Interviewer: What is the target?

Designer: A PqqD family protein from Halioglobus sp., possibly just one domain of it.

Interviewer: And the site?

Designer: An exposed strand edge, with hydrophobic patches and acidic loops and helices around it. The structures and changes in binding described here are all computed, not measured.

Interviewer: The target sequence is MPEAESRDRIALSSRLRHRAVGDEGVLVHLDSGRVIVVNEVGLFIIQQLAKPISRADLVQAVVDEFEVGPQEAERDMECFLDELGGEQLLAADATDPVQ

The starting 63-residue minibinder is HRPAHRPPMMFKIDPNDPEIFMRYLRQFMNGEITLLEFLMRLMAEGIKVEGFTEEIPRALAAR

Co-folded model of the target and the binder:
Amino acid sequence: MPEAESRDRIALSSRLRHRAVGDEGVLVHLDSGRVIVVNEVGLFIIQQLAKPISRADLVQAVVDEFEVGPQEAERDMECFLDELGGEQLLAADATDPVQ
Amino acid sequence: HRPAHRPPMMFKIDPNDPEIFMRYLRQFMNGEITLLEFLMRLMAEGIKVEGFTEEIPRALAAR
């Protein structure tokens, strides 16, 4: 059970590509061909996820970058990350591929 | 510190017609059309765009 720390970190799937378009972002999942477009705050979050980062650090990064309260940022982050996970855009938890 | 006018949002696109999708995607990426115009043109071609209903009216109101 000492590896709970790795499950607290979030990163983009290695199969996801992204590019900034002005202040917005375009994401493509290489396996499904699914295309997702994100707004300005979404692009910032995607850029932070280019390397493993905790949810708490993600929320803090948003609060540090944007004029938003931490409670609002936390709620918004929860919703956004849930959507990313549901679209398989986040790295799978490969630490336990077969249980 | 940047103004945060909107929460982080995503619009999910299922490109059933890759030729038409790529045409409009290129226009959007080249800055020839806005995000709203891109989404509206996709929907006019019958391409499903998820998440558009809340963002599109709010984007229009922000102008």

What about tyrosine in place of the binder's Lys12, glutamine in place of Ile13 and aspartate in place of Phe38?

Designer: Lys12 lies against target Ile36 and forms a salt bridge with Glu87, Ile13 pairs backbones with target Val35, and Phe38 grazes target Val37. Predicted binding is much weaker, with no reliable pose. Losing the bridge and making two hydrophobic positions polar could each contribute.

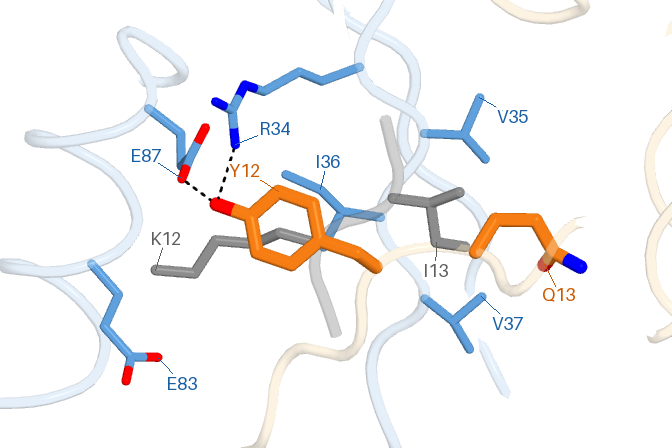
Tyrosine in place of Lys12 and glutamine in place of Ile13, with old side chains gray, new ones orange, and target residues such as Val35, Ile36 and Glu87 blue. These views use one predicted model apiece and draw its polar contacts as dashes; the text counts only contacts that most of the models share.

Interviewer: Leucine in place of Phe21 and arginine in place of Leu25?

Designer: They rest on target Val35 and Val26, respectively. Predicted affinity is lower, and the placement is uncertain. A charge may suit this valine patch poorly.

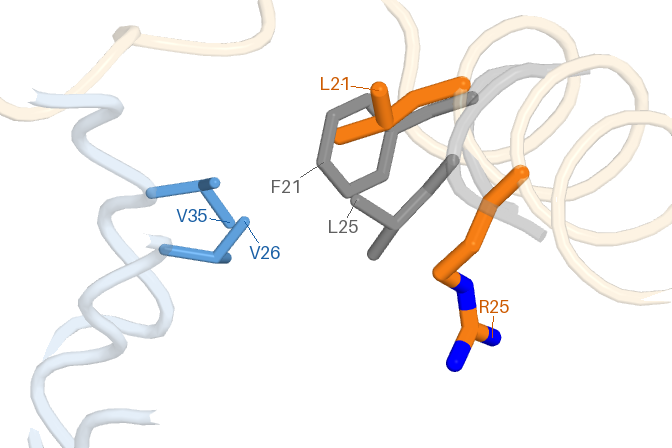
Leucine in place of Phe21 and arginine in place of Leu25, overlaid on the earlier pose by target Val26 and Val35.

Interviewer: Aspartate in place of Ile13 and valine in place of Leu35?

Designer: Ile13 pairs with the target strand, while Leu35 touches target Glu24 and Val37. The mutant has far weaker predicted binding and no dependable pose. Aspartate favors strands poorly and valine has less reach, so either might be responsible.

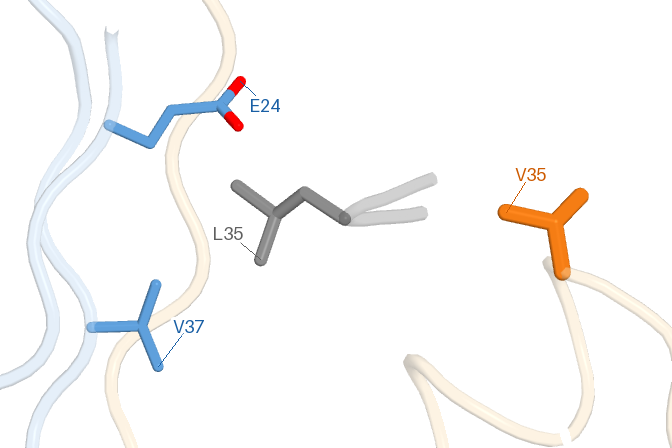
Valine in place of Leu35, overlaid on the earlier pose near target Glu24 and Val37.

Interviewer: Histidine in place of Lys12, asparagine in place of Phe28 and leucine in place of Met29?

Designer: Lys12 bridges to target Glu87, Phe28 covers target Val21, Val26 and Val37, and Met29 meets target Arg19 and Val21. Predicted affinity drops, and no convincing pose emerges. Giving up both a charge pair and a hydrophobic ring is a plausible cause.

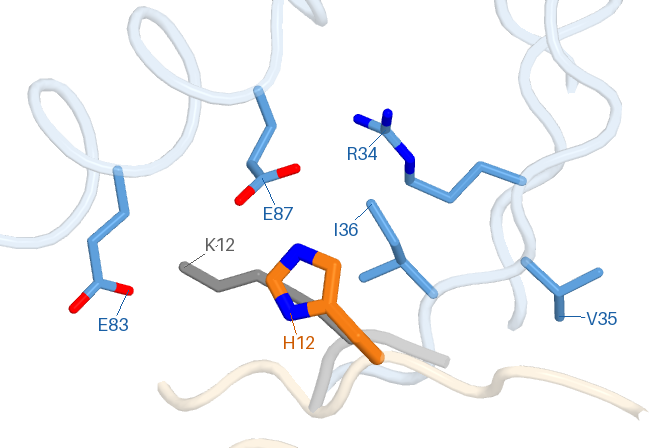
Histidine in place of Lys12, near target Ile36 and Glu87.

Interviewer: Glutamine in place of His1 and serine in place of Pro3?

Designer: His1 touches target Asp64 and Glu67, hydrogen-bonding to the former's backbone; Pro3 skims target Phe66 and Glu67. Predicted binding is essentially unchanged. Gln1 makes no lasting contact and Ser3 only brushes Glu67, suggesting the histidine adds little. The starting design remains the template for further substitutions.

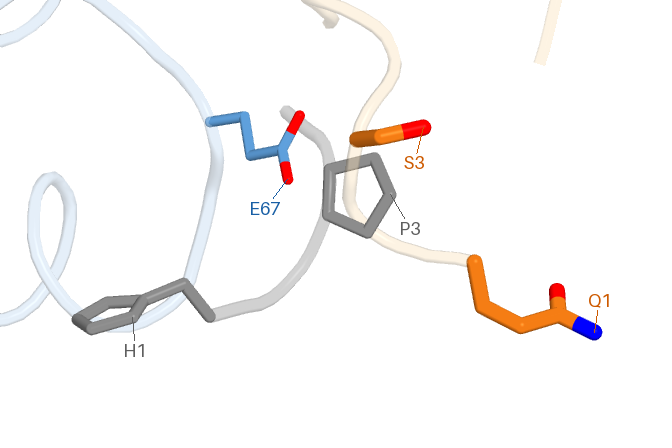
Glutamine in place of His1 and serine in place of Pro3 near target Glu67, with the old binder overlaid on the new pose.

Interviewer: Tryptophan in place of both Lys12 and Ile13?

Designer: These strand residues contact target Ile36, Glu87 and Val35. Predicted affinity falls sharply, leaving no trustworthy pose. The salt bridge is impossible, and two bulky rings may crowd the paired strands.

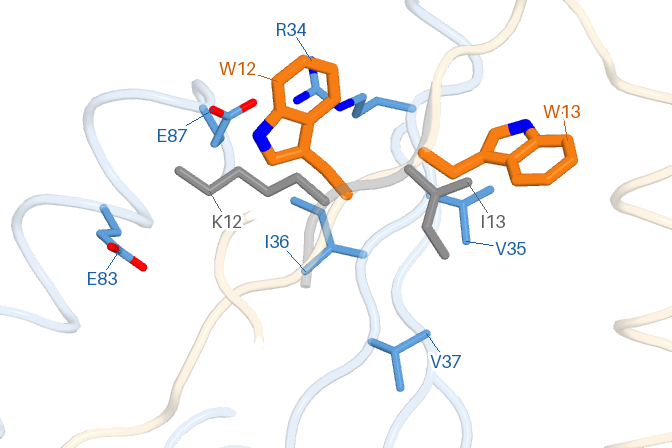
Tryptophan in place of Lys12 and Ile13, overlaid on the earlier pose by target Val35, Ile36 and Glu87.

Interviewer: Tyrosine in place of His5 and tryptophan in place of Phe28?

Designer: His5, in the N-terminal loop, has no stable contact; Phe28, in the first helix, covers three target valines. Predicted binding is stronger, making this the template. Tyr5 nestles among target Val41, Val62, Phe66, Val68 and Glu72 and hydrogen-bonds to Asp76. Trp28 lies on target Val21 and Val37 and hydrogen-bonds to Glu24. Both rings offer a hydrophobic face plus a donor for an acid, which probably outweighs the loss of binder Arg2's salt bridges.

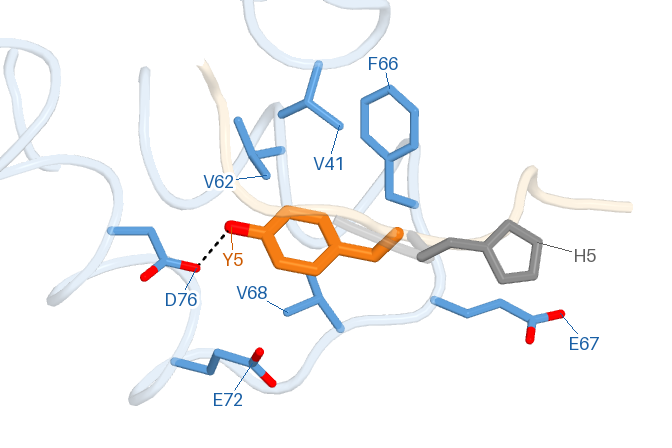
Tyrosine in place of His5, among target Val41, Phe66, Val68 and Asp76.

Interviewer: Lysine in place of Arg2 and isoleucine in place of Leu35?

Designer: Arg2 hydrogen-bonds to the backbone of target Val63 and Phe66; Leu35 touches target Glu24, Val37 and Asn39. Predicted affinity holds about level, and the template stays. Lys2 keeps the Val63 bond and Ile35 loses only Asn39, so similar chemistry seems to suffice.

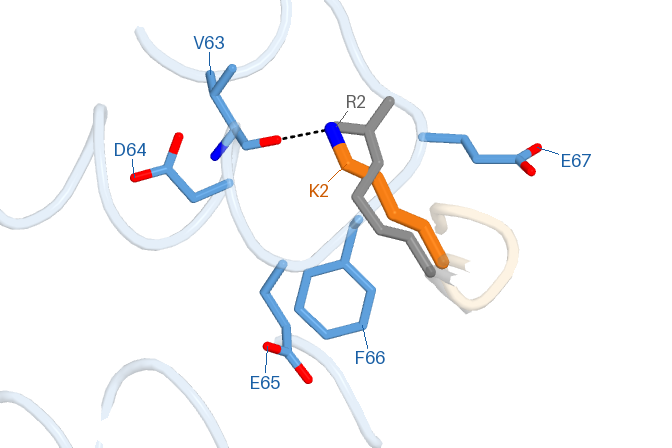
Lysine in place of Arg2, along target Val63 to Glu67.

Interviewer: Serine in place of Pro3 and methionine in place of Leu35?

Designer: Pro3 rests on target Phe66 and pairs backbones with Glu67; Leu35 meets target Glu24, Val37 and Asn39. Higher predicted affinity makes this the new template. Met35 keeps the same partners, and Ser3 adds a backbone hydrogen bond to target Glu65. Serine has the backbone NH that proline lacks, which may help here, although it showed no gain in the earlier pairing.

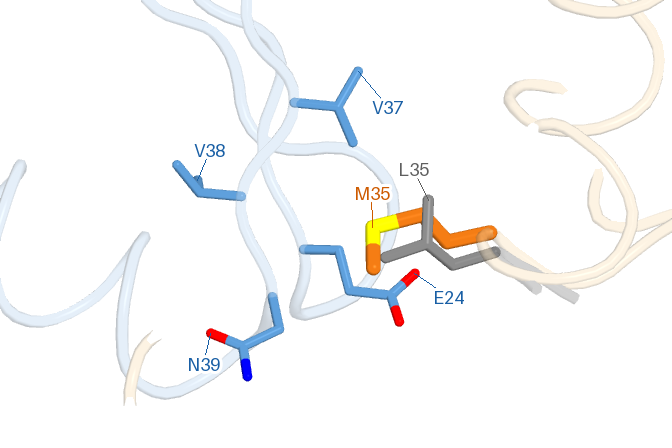
Methionine in place of Leu35, beside target Glu24, Val37 and Asn39.

Interviewer: Glutamine in place of His1, methionine in place of Arg6 and serine in place of Ile56?

Designer: Only Arg6 has a steady contact, a salt bridge with target Glu40. Predicted binding strengthens, and all three carry forward. Met6 merely grazes target Asn39 and Val41, the other two make no steady contact, and binder Phe11 now leans on target Val37. These contacts do not readily explain the gain.

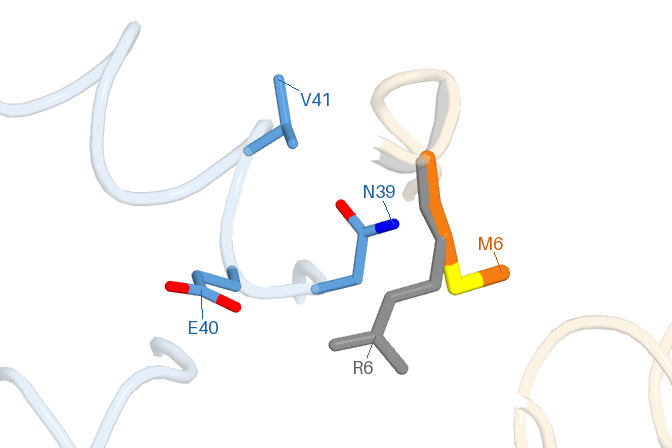
Methionine in place of Arg6, near target Asn39, Glu40 and Val41.

Interviewer: Tyrosine in place of Met9 and leucine in place of Phe11?

Designer: Met9 binds target Asn39 through its backbone, and Phe11 both pairs with and covers target Val37. This mutant's predicted binding is weaker. The backbone bonds survive, but Leu11 loses the Val37 packing and binder Trp28 its bond to target Glu24. Phenylalanine may help seat that region.

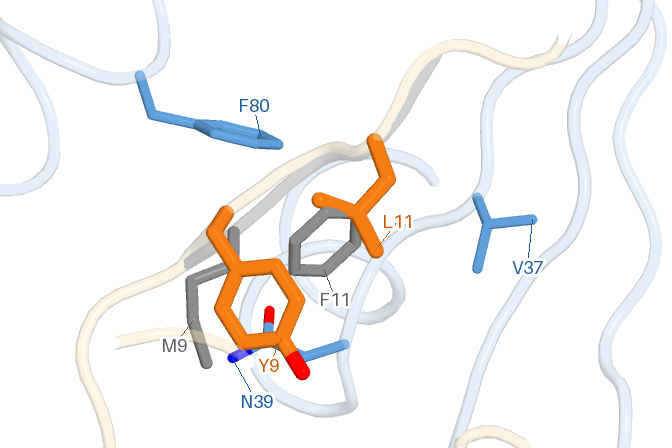
Tyrosine in place of Met9 and leucine in place of Phe11, by target Val37 and Asn39.

Interviewer: Phenylalanine in place of Tyr5 and alanine in place of Met9?

Designer: Tyr5 fills the pocket by target Phe66 and bonds to Asp76; Met9 lies on target Asn39. Predicted affinity is much lower. Phe5 still occupies the pocket and Ala9 keeps its backbone bonds. The missing hydroxyl bond to Asp76 is a likely cause, though alanine's small size may also matter.

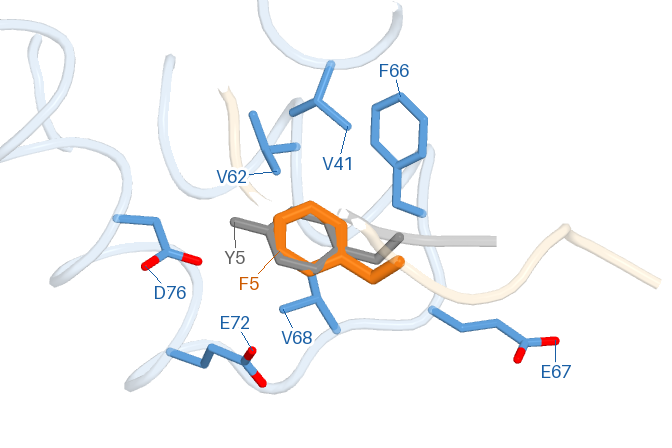
Phenylalanine in place of Tyr5, near target Phe66, Val68 and Asp76.

Interviewer: Asparagine in place of Arg2, methionine in place of Phe11 and tyrosine in place of Met29?

Designer: Arg2 grips the backbone of target Val63 and Phe66, Phe11 covers target Val37, and Met29 touches target Val21. The result is far weaker predicted binding. Met11 and Tyr29 retain their partners, but Asn2 only skims the acidic loop, suggesting a short, neutral side chain cannot anchor there.

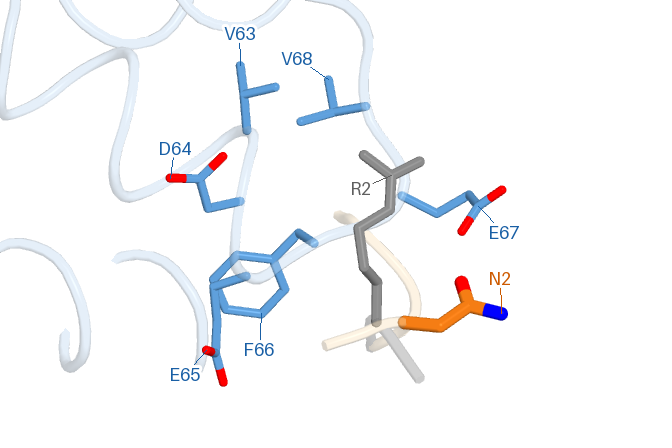
Asparagine in place of Arg2, beside target Val63 to Val68.

Interviewer: Valine in place of Arg2, leucine in place of Trp28 and serine in place of Met35?

Designer: Arg2 holds the target's acidic loop, while Trp28 and Met35 share target Glu24 and Val37. Predicted affinity plunges. Val2 lacks arginine's hydrogen bonds, Leu28 reaches only target Val21, and Ser35 bonds to Glu24 but leaves Val37. Shrinking all three probably sacrifices too much contact.

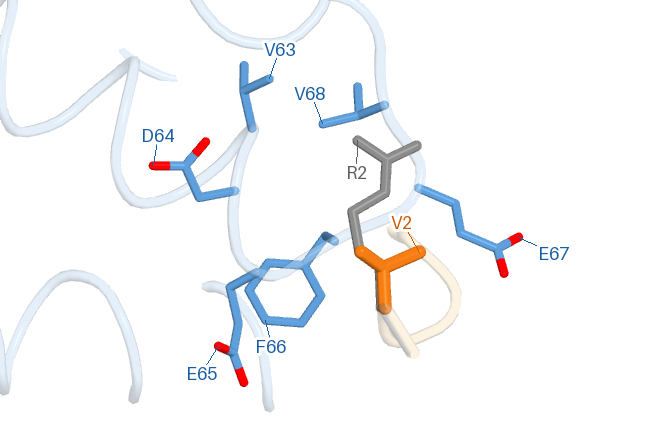
Valine in place of Arg2, facing target Glu65, Phe66 and Glu67.

Interviewer: Tyrosine in place of Phe11 and phenylalanine in place of Trp28?

Designer: Both rest on target Val37, and Trp28 also meets target Val21, Glu24 and Val26. Predicted binding weakens greatly. Tyr11 keeps only its backbone pairing, and Phe28 touches only Val21. Uncovering Val37 and losing the Glu24 hydrogen bond may both count.

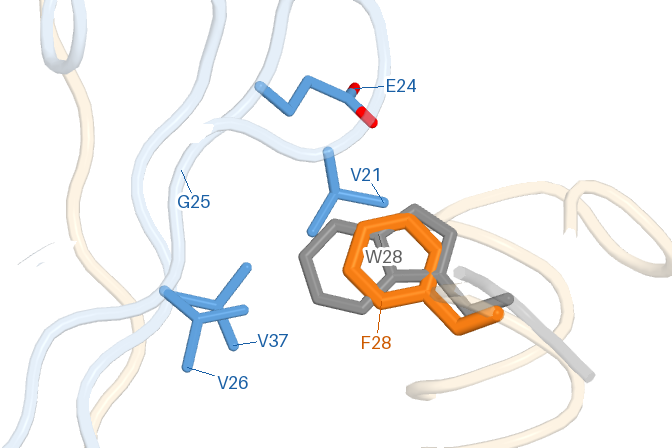
Phenylalanine in place of Trp28, near target Val21, Glu24, Val26 and Val37.

Interviewer: Histidine in place of Met29 and isoleucine in place of Glu50?

Designer: Met29 sits on target Val21; Glu50, in a loop, has no steady partner. Predicted affinity ends up far lower. His29 hardly reaches target Ala20 and Val21, and Ile50 stays out of contact. Poorer hydrophobic cover may contribute, but hardly explains so large a drop.

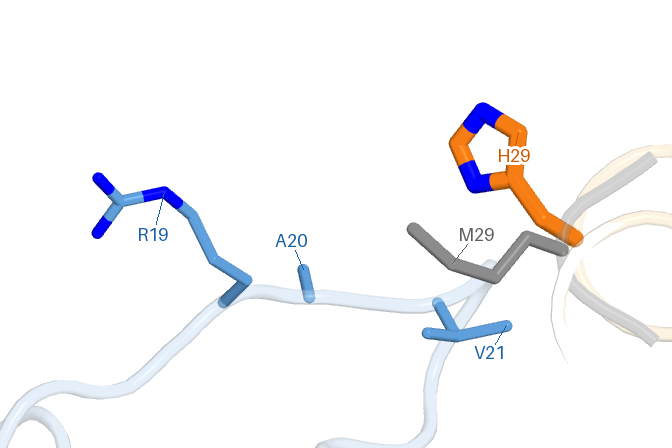
Histidine in place of Met29, by target Ala20 and Val21.

Interviewer: Glycine in place of Asp14 and methionine in place of Phe21?

Designer: Asp14, just past the binder's strand, lacks a stable contact, and Phe21 lies on target Val35. Predicted binding is stronger, so this becomes the template. Met21 keeps that partner and Gly14 gains none, leaving the reason unclear. Removing a negative charge might help against this acidic target.

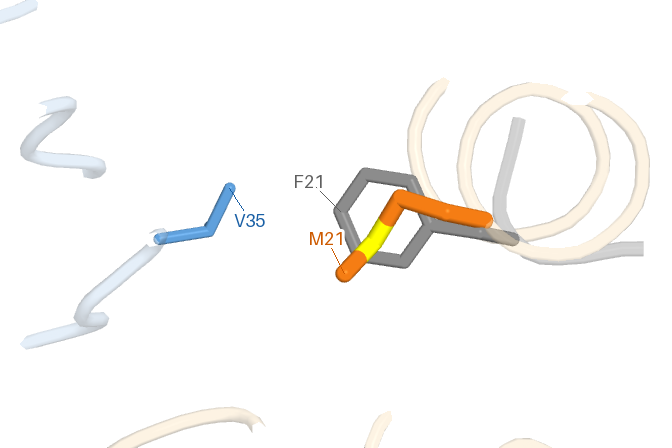
Methionine in place of Phe21, against target Val35.

Interviewer: Tyrosine in place of Arg2, leucine in place of Met9 and lysine in place of Arg63?

Designer: Arg2 now bonds to the backbone of target Val63, Phe66 and Val68, Met9 holds target Asn39, and Arg63 forms salt bridges with target Asp23 and Glu40. Predicted affinity declines. Leu9 preserves its contacts, but Tyr2 loses the hydrogen bonds and Lys63 the bridges, so either arginine could matter.

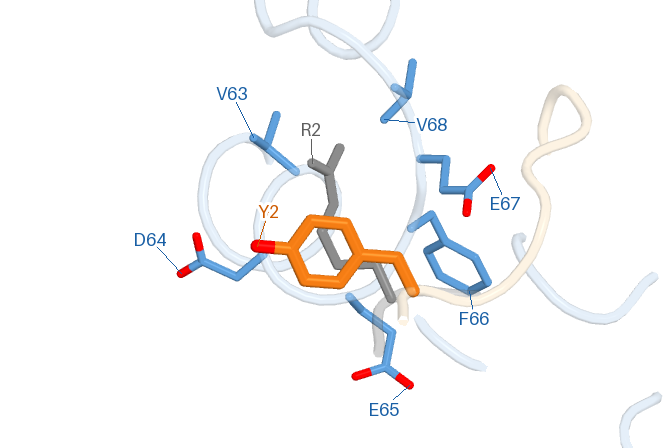
Tyrosine in place of Arg2, near target Phe66 and Glu67.

Interviewer: Arginine in place of Met6, phenylalanine in place of Trp28 and isoleucine in place of Ser56?

Designer: Met6 brushes target Asn39 and Val41, Trp28 spans three target valines and Glu24, and Ser56 has no steady contact. Predicted binding comes out weaker. Arg6 does not regain its salt bridge, and Ile56 finds no partner. Phe28 covers the valines but cannot bond to Glu24, a possible cause, though the other two substitutions also undo part of an earlier gain.

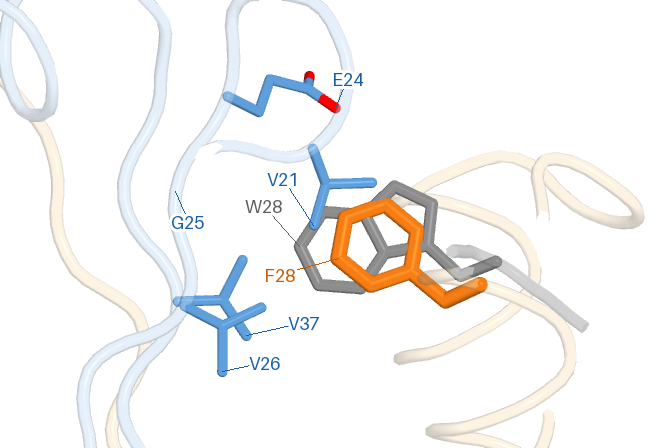
Phenylalanine in place of Trp28, by target Val21, Glu24, Val26 and Val37.

Interviewer: Which design is best overall?

Designer: The template carrying Gln1, Ser3, Tyr5, Met6, Gly14, Met21, Trp28, Met35 and Ser56. Its modelled interface is confident, and its predicted binding is much stronger than at the start.

Its sequence is QRSAYMPPMMFKIGPNDPEIMMRYLRQWMNGEITMLEFLMRLMAEGIKVEGFTEESPRALAAR

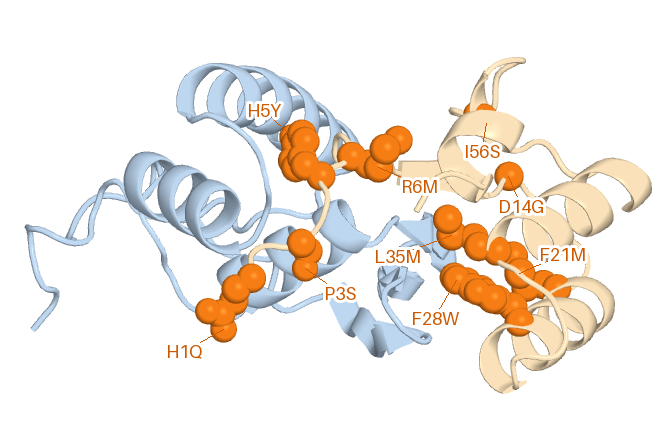
The final complex, with the target pale blue, the binder pale orange and side chains that differ from the start as orange spheres.

Interviewer: What does this target want from a binder?

Designer: The predictions favor binder residues 9 to 13 pairing with target Val35 to Asn39, with Phe11 over Val37 and Lys12 beside Glu87. Binder Pro8 and Met10 supply hydrophobic cover around target Phe80. Tyr5 and Trp28 suit hydrophobic patches edged by acids, bonding to target Asp76 and Glu24. Position 2 favors a long, positive side chain for the acidic loop, with Ser3 pairing alongside, and Arg63 meets target Asp23 and Glu40. Methionines at binder positions 21, 29 and 35 fit the target's exposed valines.

Substitutions came in groups, so individual credit is uncertain. Still, the predictions argue against polar or very bulky replacements for Ile13, removing the charge at 2 or 12, putting polar groups against the valine patches, and stripping the hydrogen-bond donors from the rings at 5 and 28.